Scientist: An arginine on a strand of the target meets two binder aspartates at once, beside a patch of isoleucines. The target is 2-iminobutanoate/2-iminopropanoate deaminase from Aeromonas schubertii, possibly just one domain of it, and the binder is a nanobody, numbered sequentially along its chain.

Target: MVAGGVKEQAEQCLKNIKAIIESVDHVIDDVVKVNVFLKNIEDIDAVNEVYATFFPGGVPARRIVGVSALPKDALVQIDVVVSNAEGTPPQA

Starting nanobody: QVQLVESGGGLVQPGGSLRLSCAASGSLSGMDIVGWYRQAPGEQRESVASMQDDGGTNYADSVKGRFTISRDNAKNTVALQMNSLKPEDTAVYYCHAFRDIGGRSSLYWGQGTQVTVSS

Computed backbone of the complex, before any changes:
Amino acid sequence: MVAGGVKEQAEQCLKNIKAIIESVDHVIDDVVKVNVFLKNIEDIDAVNEVYATFFPGGVPARRIVGVSALPKDALVQIDVVVSNAEGTPPQA
Amino acid sequence: QVQLVESGGGLVQPGGSLRLSCAASGSLSGMDIVGWYRQAPGEQRESVASMQDDGGTNYADSVKGRFTISRDNAKNTVALQMNSLKPEDTAVYYCHAFRDIGGRSSLYWGQGTQVTVSS
């Protein structure tokens, strides 16, 4: 469980995600989808402040999921899908 | 802008039932989440029930099995059926709707409807 409010928890989630992405030779710009699970929907503005520091350009597709509870009493959980960018673009 | 108006609140005895309804001035079909929060005096507002755009539902543990959220797209409403009411369910109940487009979030609230469970 991450101590602190929703901003601190969101920041820790995104830092952890960034580290995992980089450990497999990807960069944050390779994220193509983000799922944000929120216990309290009013926390969305605080989450968005932190979110923008990690995704400052065009944002990936994002889904916000309202939940009644999260593991270990967390306020927010974030997961991502990273592009398997090795797909070949159309060459026609 | 979407305006939300709740109805169906009132005074009820413990063990009784109420059905709350929330009418929207704009289409609810474009919302990612619709649902109900409640706030008792001196407490923080808490989520009671919500429904995602795919129909998935979430309930607070304190209301599971007693409350049911439903949506009527033809009438552009969302409802909360509340059964087996307890004094601790006493609160102002707020309808809400949430939309997120490209990282821009819109959150709409109704004015609230009072539910009082008292002997």

Colleague: That arginine is the target's R63, paired with the binder's D53 and D54 in CDR2. The site spans strand residues R62 to G66, helical I41, E42, I44 and N48, and nearby loops. All structures and binding verdicts here come from computation, not experiment. Each step edits the current lead, and only an improvement is carried forward.

Scientist: Does D100E, in the binder's CDR3, make a better or a worse binder?

Colleague: A worse one, by prediction. D100 forms a salt bridge with the target's R62 and lies against its I64. Glutamate keeps the charge, yet the variant has no reliable pose, which suggests that side-chain length matters too.

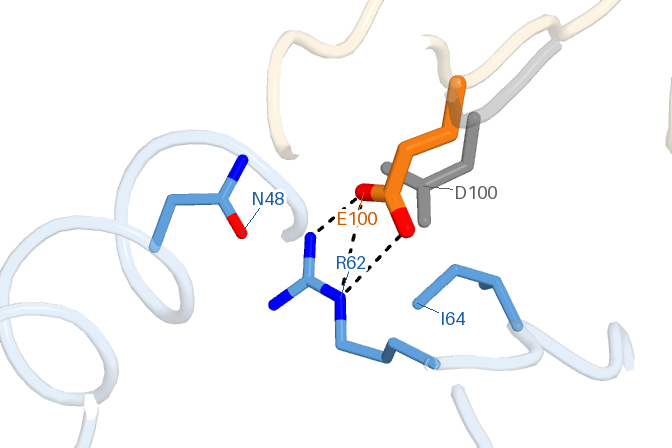
D100E near the target's N48, R62 and I64, with the old side chain gray, the new one orange and target residues blue. Dashes in these pictures mark polar contacts in a single prediction; the discussion ignores those that don't recur across predictions.

Scientist: Is H96F, also in CDR3, likely to hurt the interaction?

Colleague: No, it should help, and it becomes the current lead. Histidine only grazes the target's I41, whereas phenylalanine packs against it. A nonpolar ring probably suits that isoleucine well enough to outweigh a lost backbone hydrogen bond from binder Y59 to target S68.

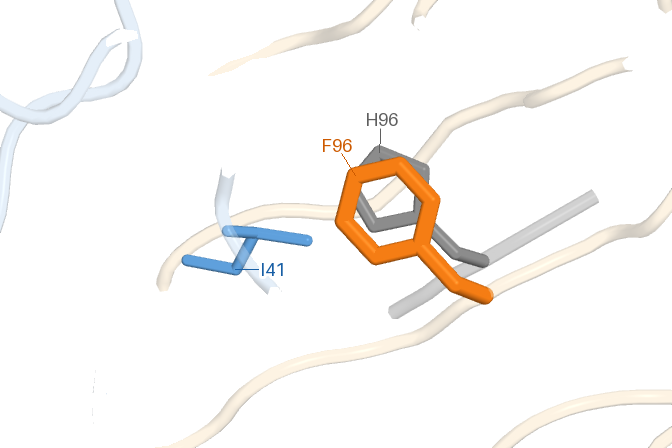
H96F beside the target's I41.

Scientist: How would you classify Y59R with F98Y?

Colleague: As strongly affinity-reducing in the prediction. Y59, in CDR2, just brushes the target's S68, while F98, in CDR3, rests on its I41, I44 and I64. No dependable pose emerges. A hydroxyl may sit badly among those isoleucines, but the two edits can't be separated.

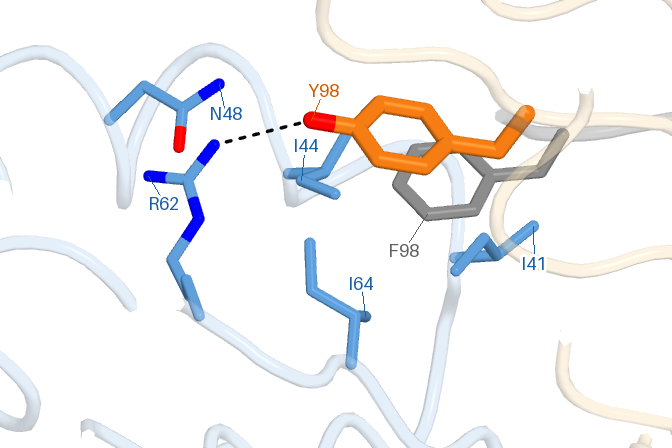
F98Y with the target's I41, I44, N48, R62 and I64.

Scientist: Do F98D and S105A together make a weaker binder?

Colleague: Yes, a much weaker one is predicted, with no trustworthy pose. Aspartate brings charge to the isoleucine patch, and alanine lacks the hydroxyl that CDR3's S105 offers for hydrogen bonds to the target's N48 and R62. Either could be responsible.

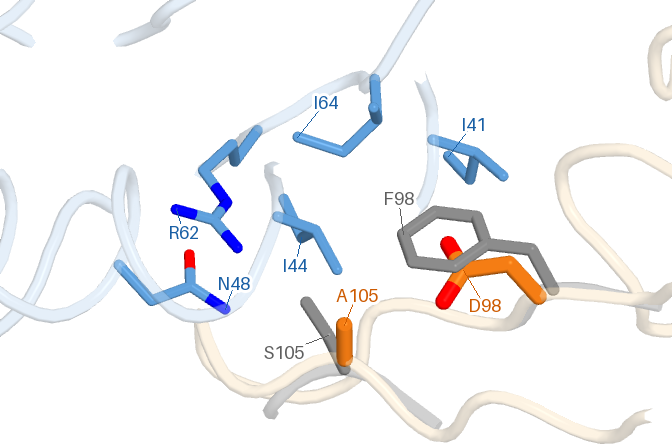
F98D and S105A laid onto the earlier design's pose, near the target's I41, I44, N48, R62 and I64.

Scientist: Is D53E with L107R better or worse?

Colleague: Far worse, as modelled. Position 53 loses its salt bridge to the target's R63. In CDR3, R107 keeps leucine's packing on target I41 and E42, reaches I44, and adds salt bridges to E42 and D45. Binder G103 and W109 gain hydrogen bonds too. The lost bridge may outweigh all this, though neither edit is isolated.

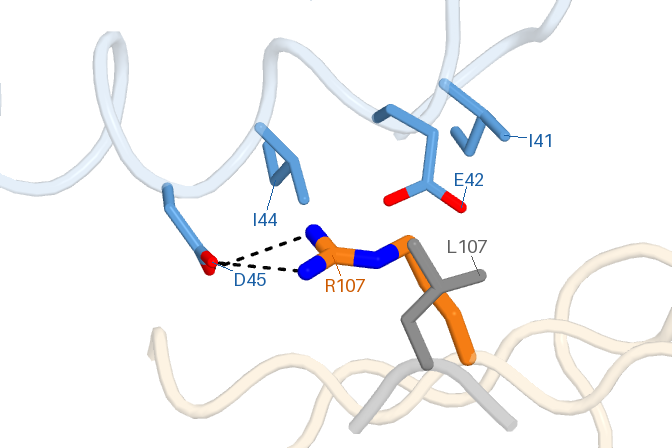
L107R with the target's I41, E42, I44 and D45.

Scientist: Is I33L, in CDR1, likely to hurt?

Colleague: Yes, it is expected to hurt badly. I33 nestles against the target's I64. Leucine is just as large and nonpolar but branches differently, and the pose becomes uncertain, so the fit seems to depend on shape.

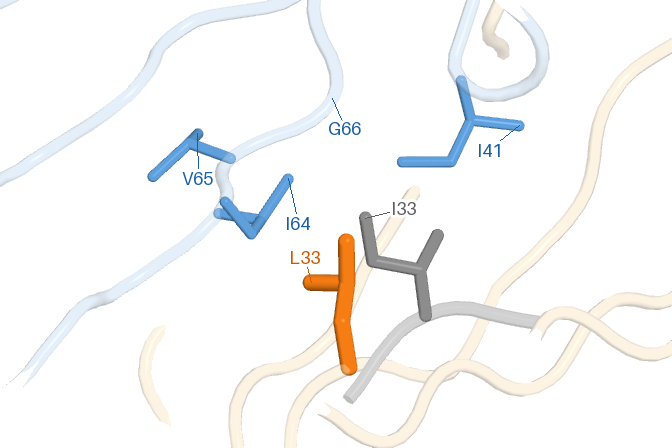
I33L near the target's I41, I64, V65 and G66.

Scientist: Is S105L affinity-enhancing, affinity-reducing or neutral?

Colleague: Sharply affinity-reducing, by computation, with no reliable placement. Leucine can't make serine's hydrogen bonds to the target's N48 and R62, and it may crowd this polar spot.

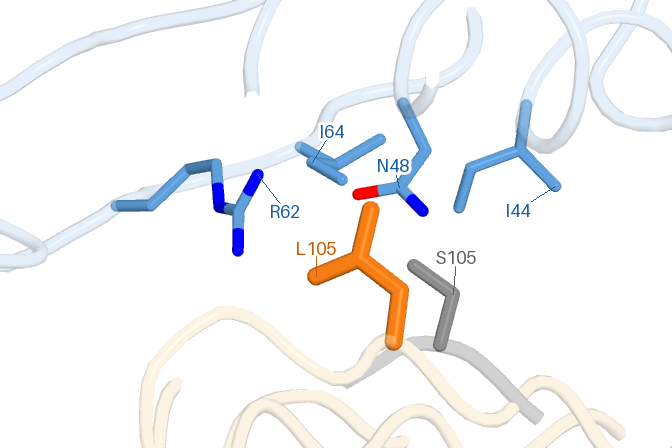
S105L with the target's I44, N48, R62 and I64.

Scientist: Does F96V weaken the binder?

Colleague: Yes, predicted binding is weaker. Valine hardly reaches the target's I41, which phenylalanine covers. Binder Y59 regains its backbone bond to target S68, but that apparently doesn't make up for the packing.

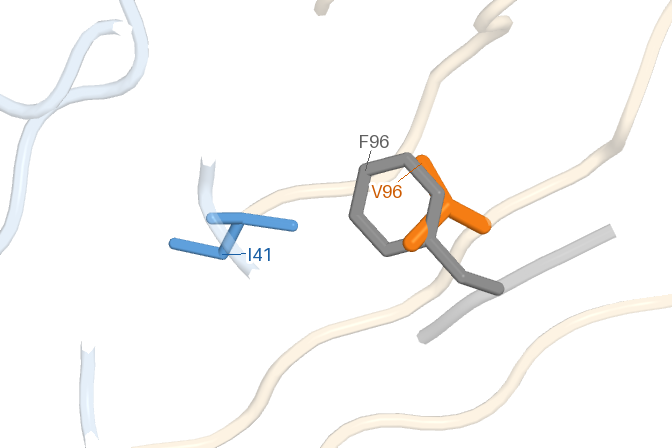
F96V beside the target's I41.

Scientist: Does D54Q give a better or a worse binder?

Colleague: A worse one in the model. The salt bridge to the target's R63 gives way to a hydrogen bond from the binder's backbone. A neutral amide is probably a poorer partner for arginine than a carboxylate.

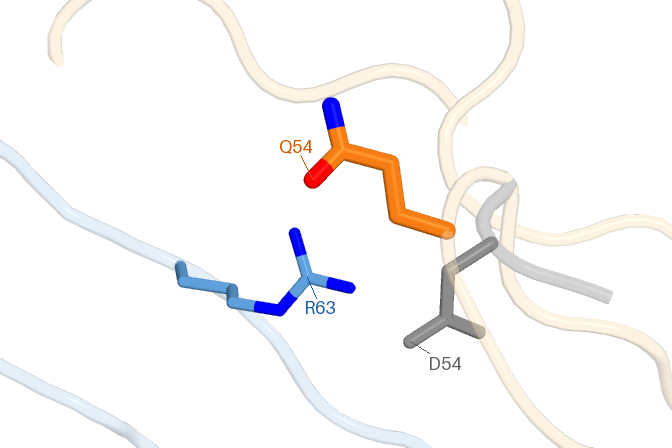
D54Q beside the target's R63.

Scientist: Would S105Y harm the interaction?

Colleague: Yes, the predicted harm is large, and no clear pose remains. Tyrosine has a hydroxyl, but at the end of a bulky ring, presumably out of place for serine's bonds to the target's N48 and R62.

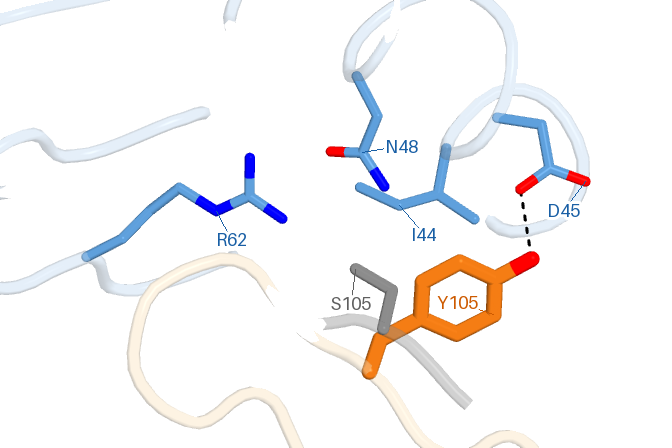
S105Y with the target's I44, D45, N48 and R62.

Scientist: How would you classify D54N?

Colleague: As affinity-reducing, by prediction. Asparagine is about aspartate's size, yet it scarcely meets the target's R63, although binder Y59 recovers its backbone bond to target S68. Together with the glutamine result, this points to charge as what position 54 needs.

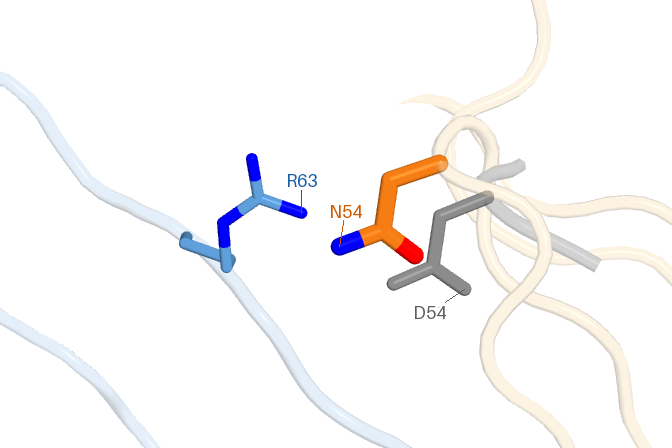
D54N beside the target's R63.

Scientist: Do Y59F and D100L make a weaker binder?

Colleague: Yes, far weaker as computed, with no credible pose. Y59 has only a glancing contact with the target's S68, while leucine at 100 can't form the salt bridge to its R62. I suspect the latter, but the pair doesn't settle it.

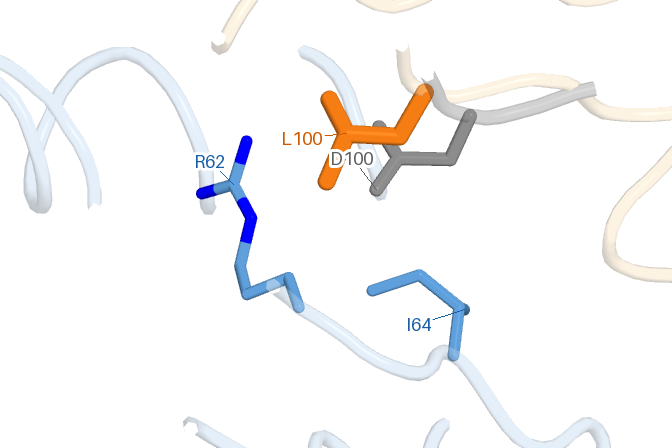
D100L with the target's R62 and I64.

Scientist: Is I33A better or worse?

Colleague: Much worse, the prediction says, and the pose is unreliable. Alanine is probably too short to replace isoleucine's contact with the target's I64. Given the leucine result, both size and branching seem to count.

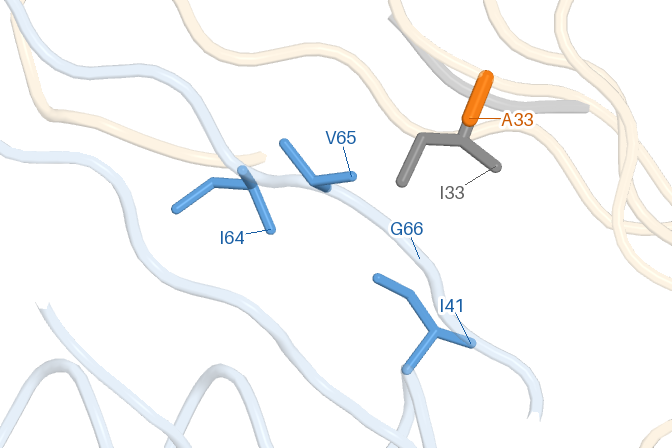
I33A laid onto the earlier design's pose, near the target's I41, I64, V65 and G66.

Scientist: Is F98L with D100I likely to hurt?

Colleague: Yes, it should hurt greatly, and the binder can't be placed with confidence. The pair removes both the ring on the target's isoleucines and the charge facing its R62. Nonpolar character alone seems insufficient, though each edit's share is unknown.

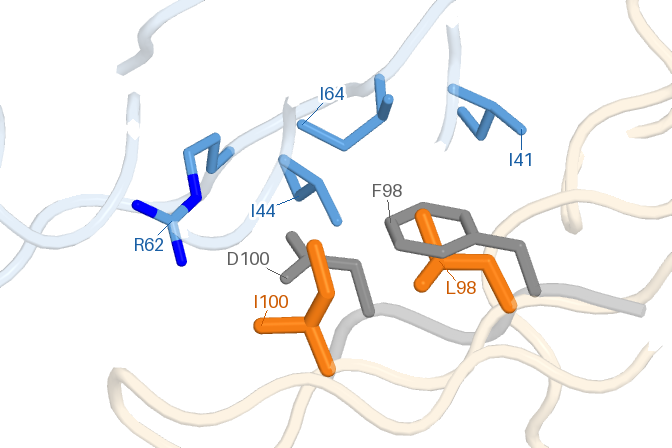
F98L and D100I with the target's I41, I44, R62 and I64.

Scientist: Where does F96I with F98L fall?

Colleague: It is predicted to reduce affinity. I96 has no stable target contact, and L98 keeps I64 but lets go of I41 and I44. Binder S50 gains a hydrogen bond to the backbone of target G66, while binder Q52 loses one to that of I64. The smaller side chains apparently cover less of the patch than the rings.

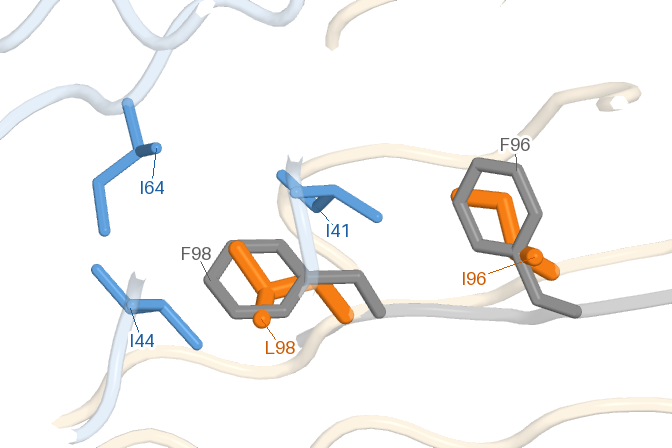
F96I and F98L with the target's I41, I44 and I64.

Scientist: Does S105N weaken binding?

Colleague: Yes, in the model it does. Asparagine leans on the target's I44 and gives up the hydrogen bonds to N48 and R62. It costs less than leucine or tyrosine, but polarity evidently doesn't replace serine's small size and geometry.

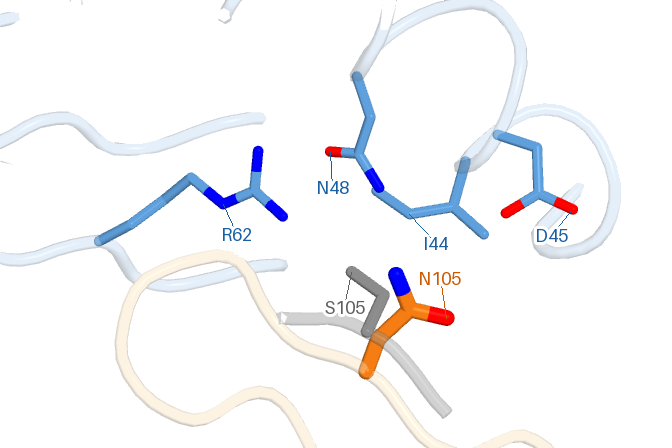
S105N with the target's I44, D45, N48 and R62.

Scientist: Does L107Q make a better or a worse binder?

Colleague: A worse one is expected. Leucine packs against the target's I41 and E42. Glutamine instead hydrogen-bonds to the I41 backbone and touches I44, which seems a poor trade for the nonpolar cover.

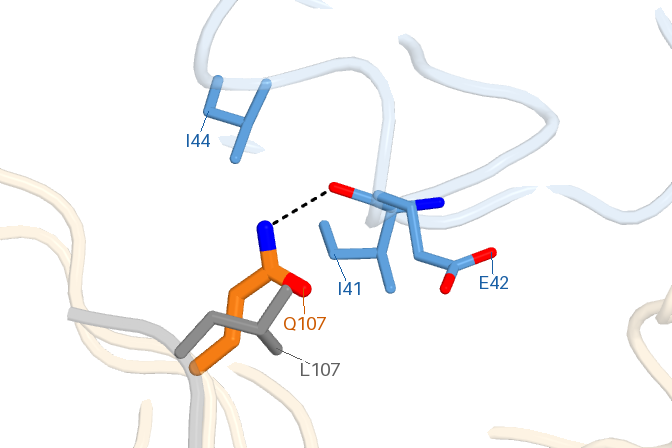
L107Q with the target's I41, E42 and I44.

Scientist: Are Q52N and Y59N, both in CDR2, likely to hurt?

Colleague: No, they should help, and both enter the current lead. Q52 hydrogen-bonds to the backbone of target I64 and G66 and lies against V65, whereas N52 keeps only the G66 bond. N59, like tyrosine, just skims target S68, but binder N58 now packs there. The loop may settle more comfortably, though the contacts don't clearly explain the gain, and neither edit can take the credit alone.

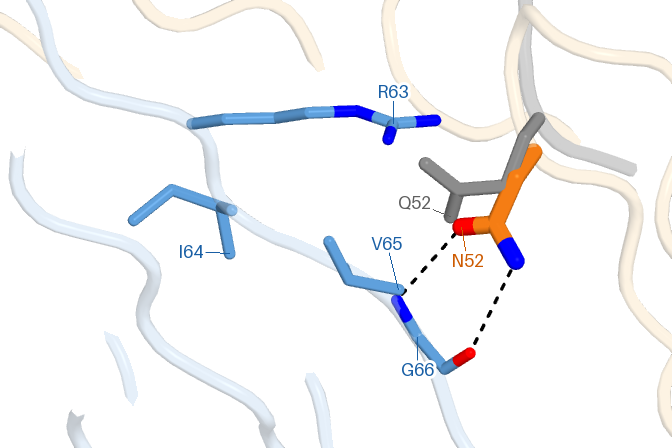
Q52N with the target's R63, I64, V65 and G66.

Scientist: How would you classify G56S, in the same loop?

Colleague: As affinity-enhancing, by prediction, so it is kept. Neither glycine nor serine holds a steady contact with the target, so contacts don't explain it. Serine might restrict the loop's flexibility, but that is a guess.

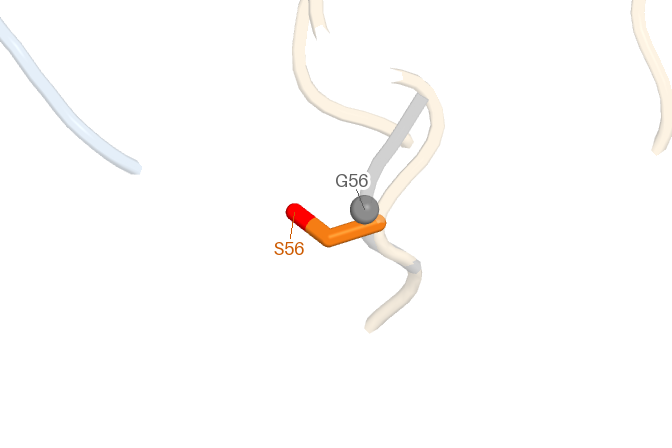
G56S, with no target residue close enough to be drawn.

Scientist: Which design comes out best overall?

Colleague: The one carrying H96F, Q52N, Y59N and G56S. It is predicted to be far better than the start, with a confidently modelled interface.

Final nanobody: QVQLVESGGGLVQPGGSLRLSCAASGSLSGMDIVGWYRQAPGEQRESVASMNDDGSTNNADSVKGRFTISRDNAKNTVALQMNSLKPEDTAVYYCFAFRDIGGRSSLYWGQGTQVTVSS

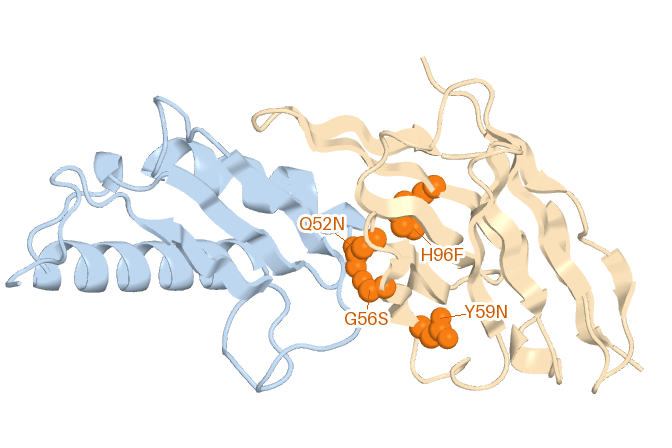
The whole final complex, with the target pale blue, the binder pale orange and the side chains that differ from the start as orange spheres.

Scientist: So what does this target want from a binder?

Colleague: The predictions favor shaped nonpolar cover for the target's I41, I44 and I64: phenylalanines at binder positions 96 and 98, isoleucine at 33 and leucine at 107. Beside that patch, they favor aspartates at 53 and 54 for target R63, aspartate at 100 for R62, and a small serine at 105 for N48 and R62. The evidence for 53 and 98 comes only from paired edits.

In CDR2, they favor serine at 56 and the asparagine pair at 52 and 59, with N52 and N58 bonding to the target's backbone. The framework's Y37, R45 and W109 meet the target around I41 and E42, but no step tests them.

The predictions argue against neutralizing or lengthening those aspartates, shrinking the rings, enlarging serine 105, or putting polar groups on the isoleucine patch. Even swaps that look conservative, such as I33L and D100E, are predicted to weaken binding here.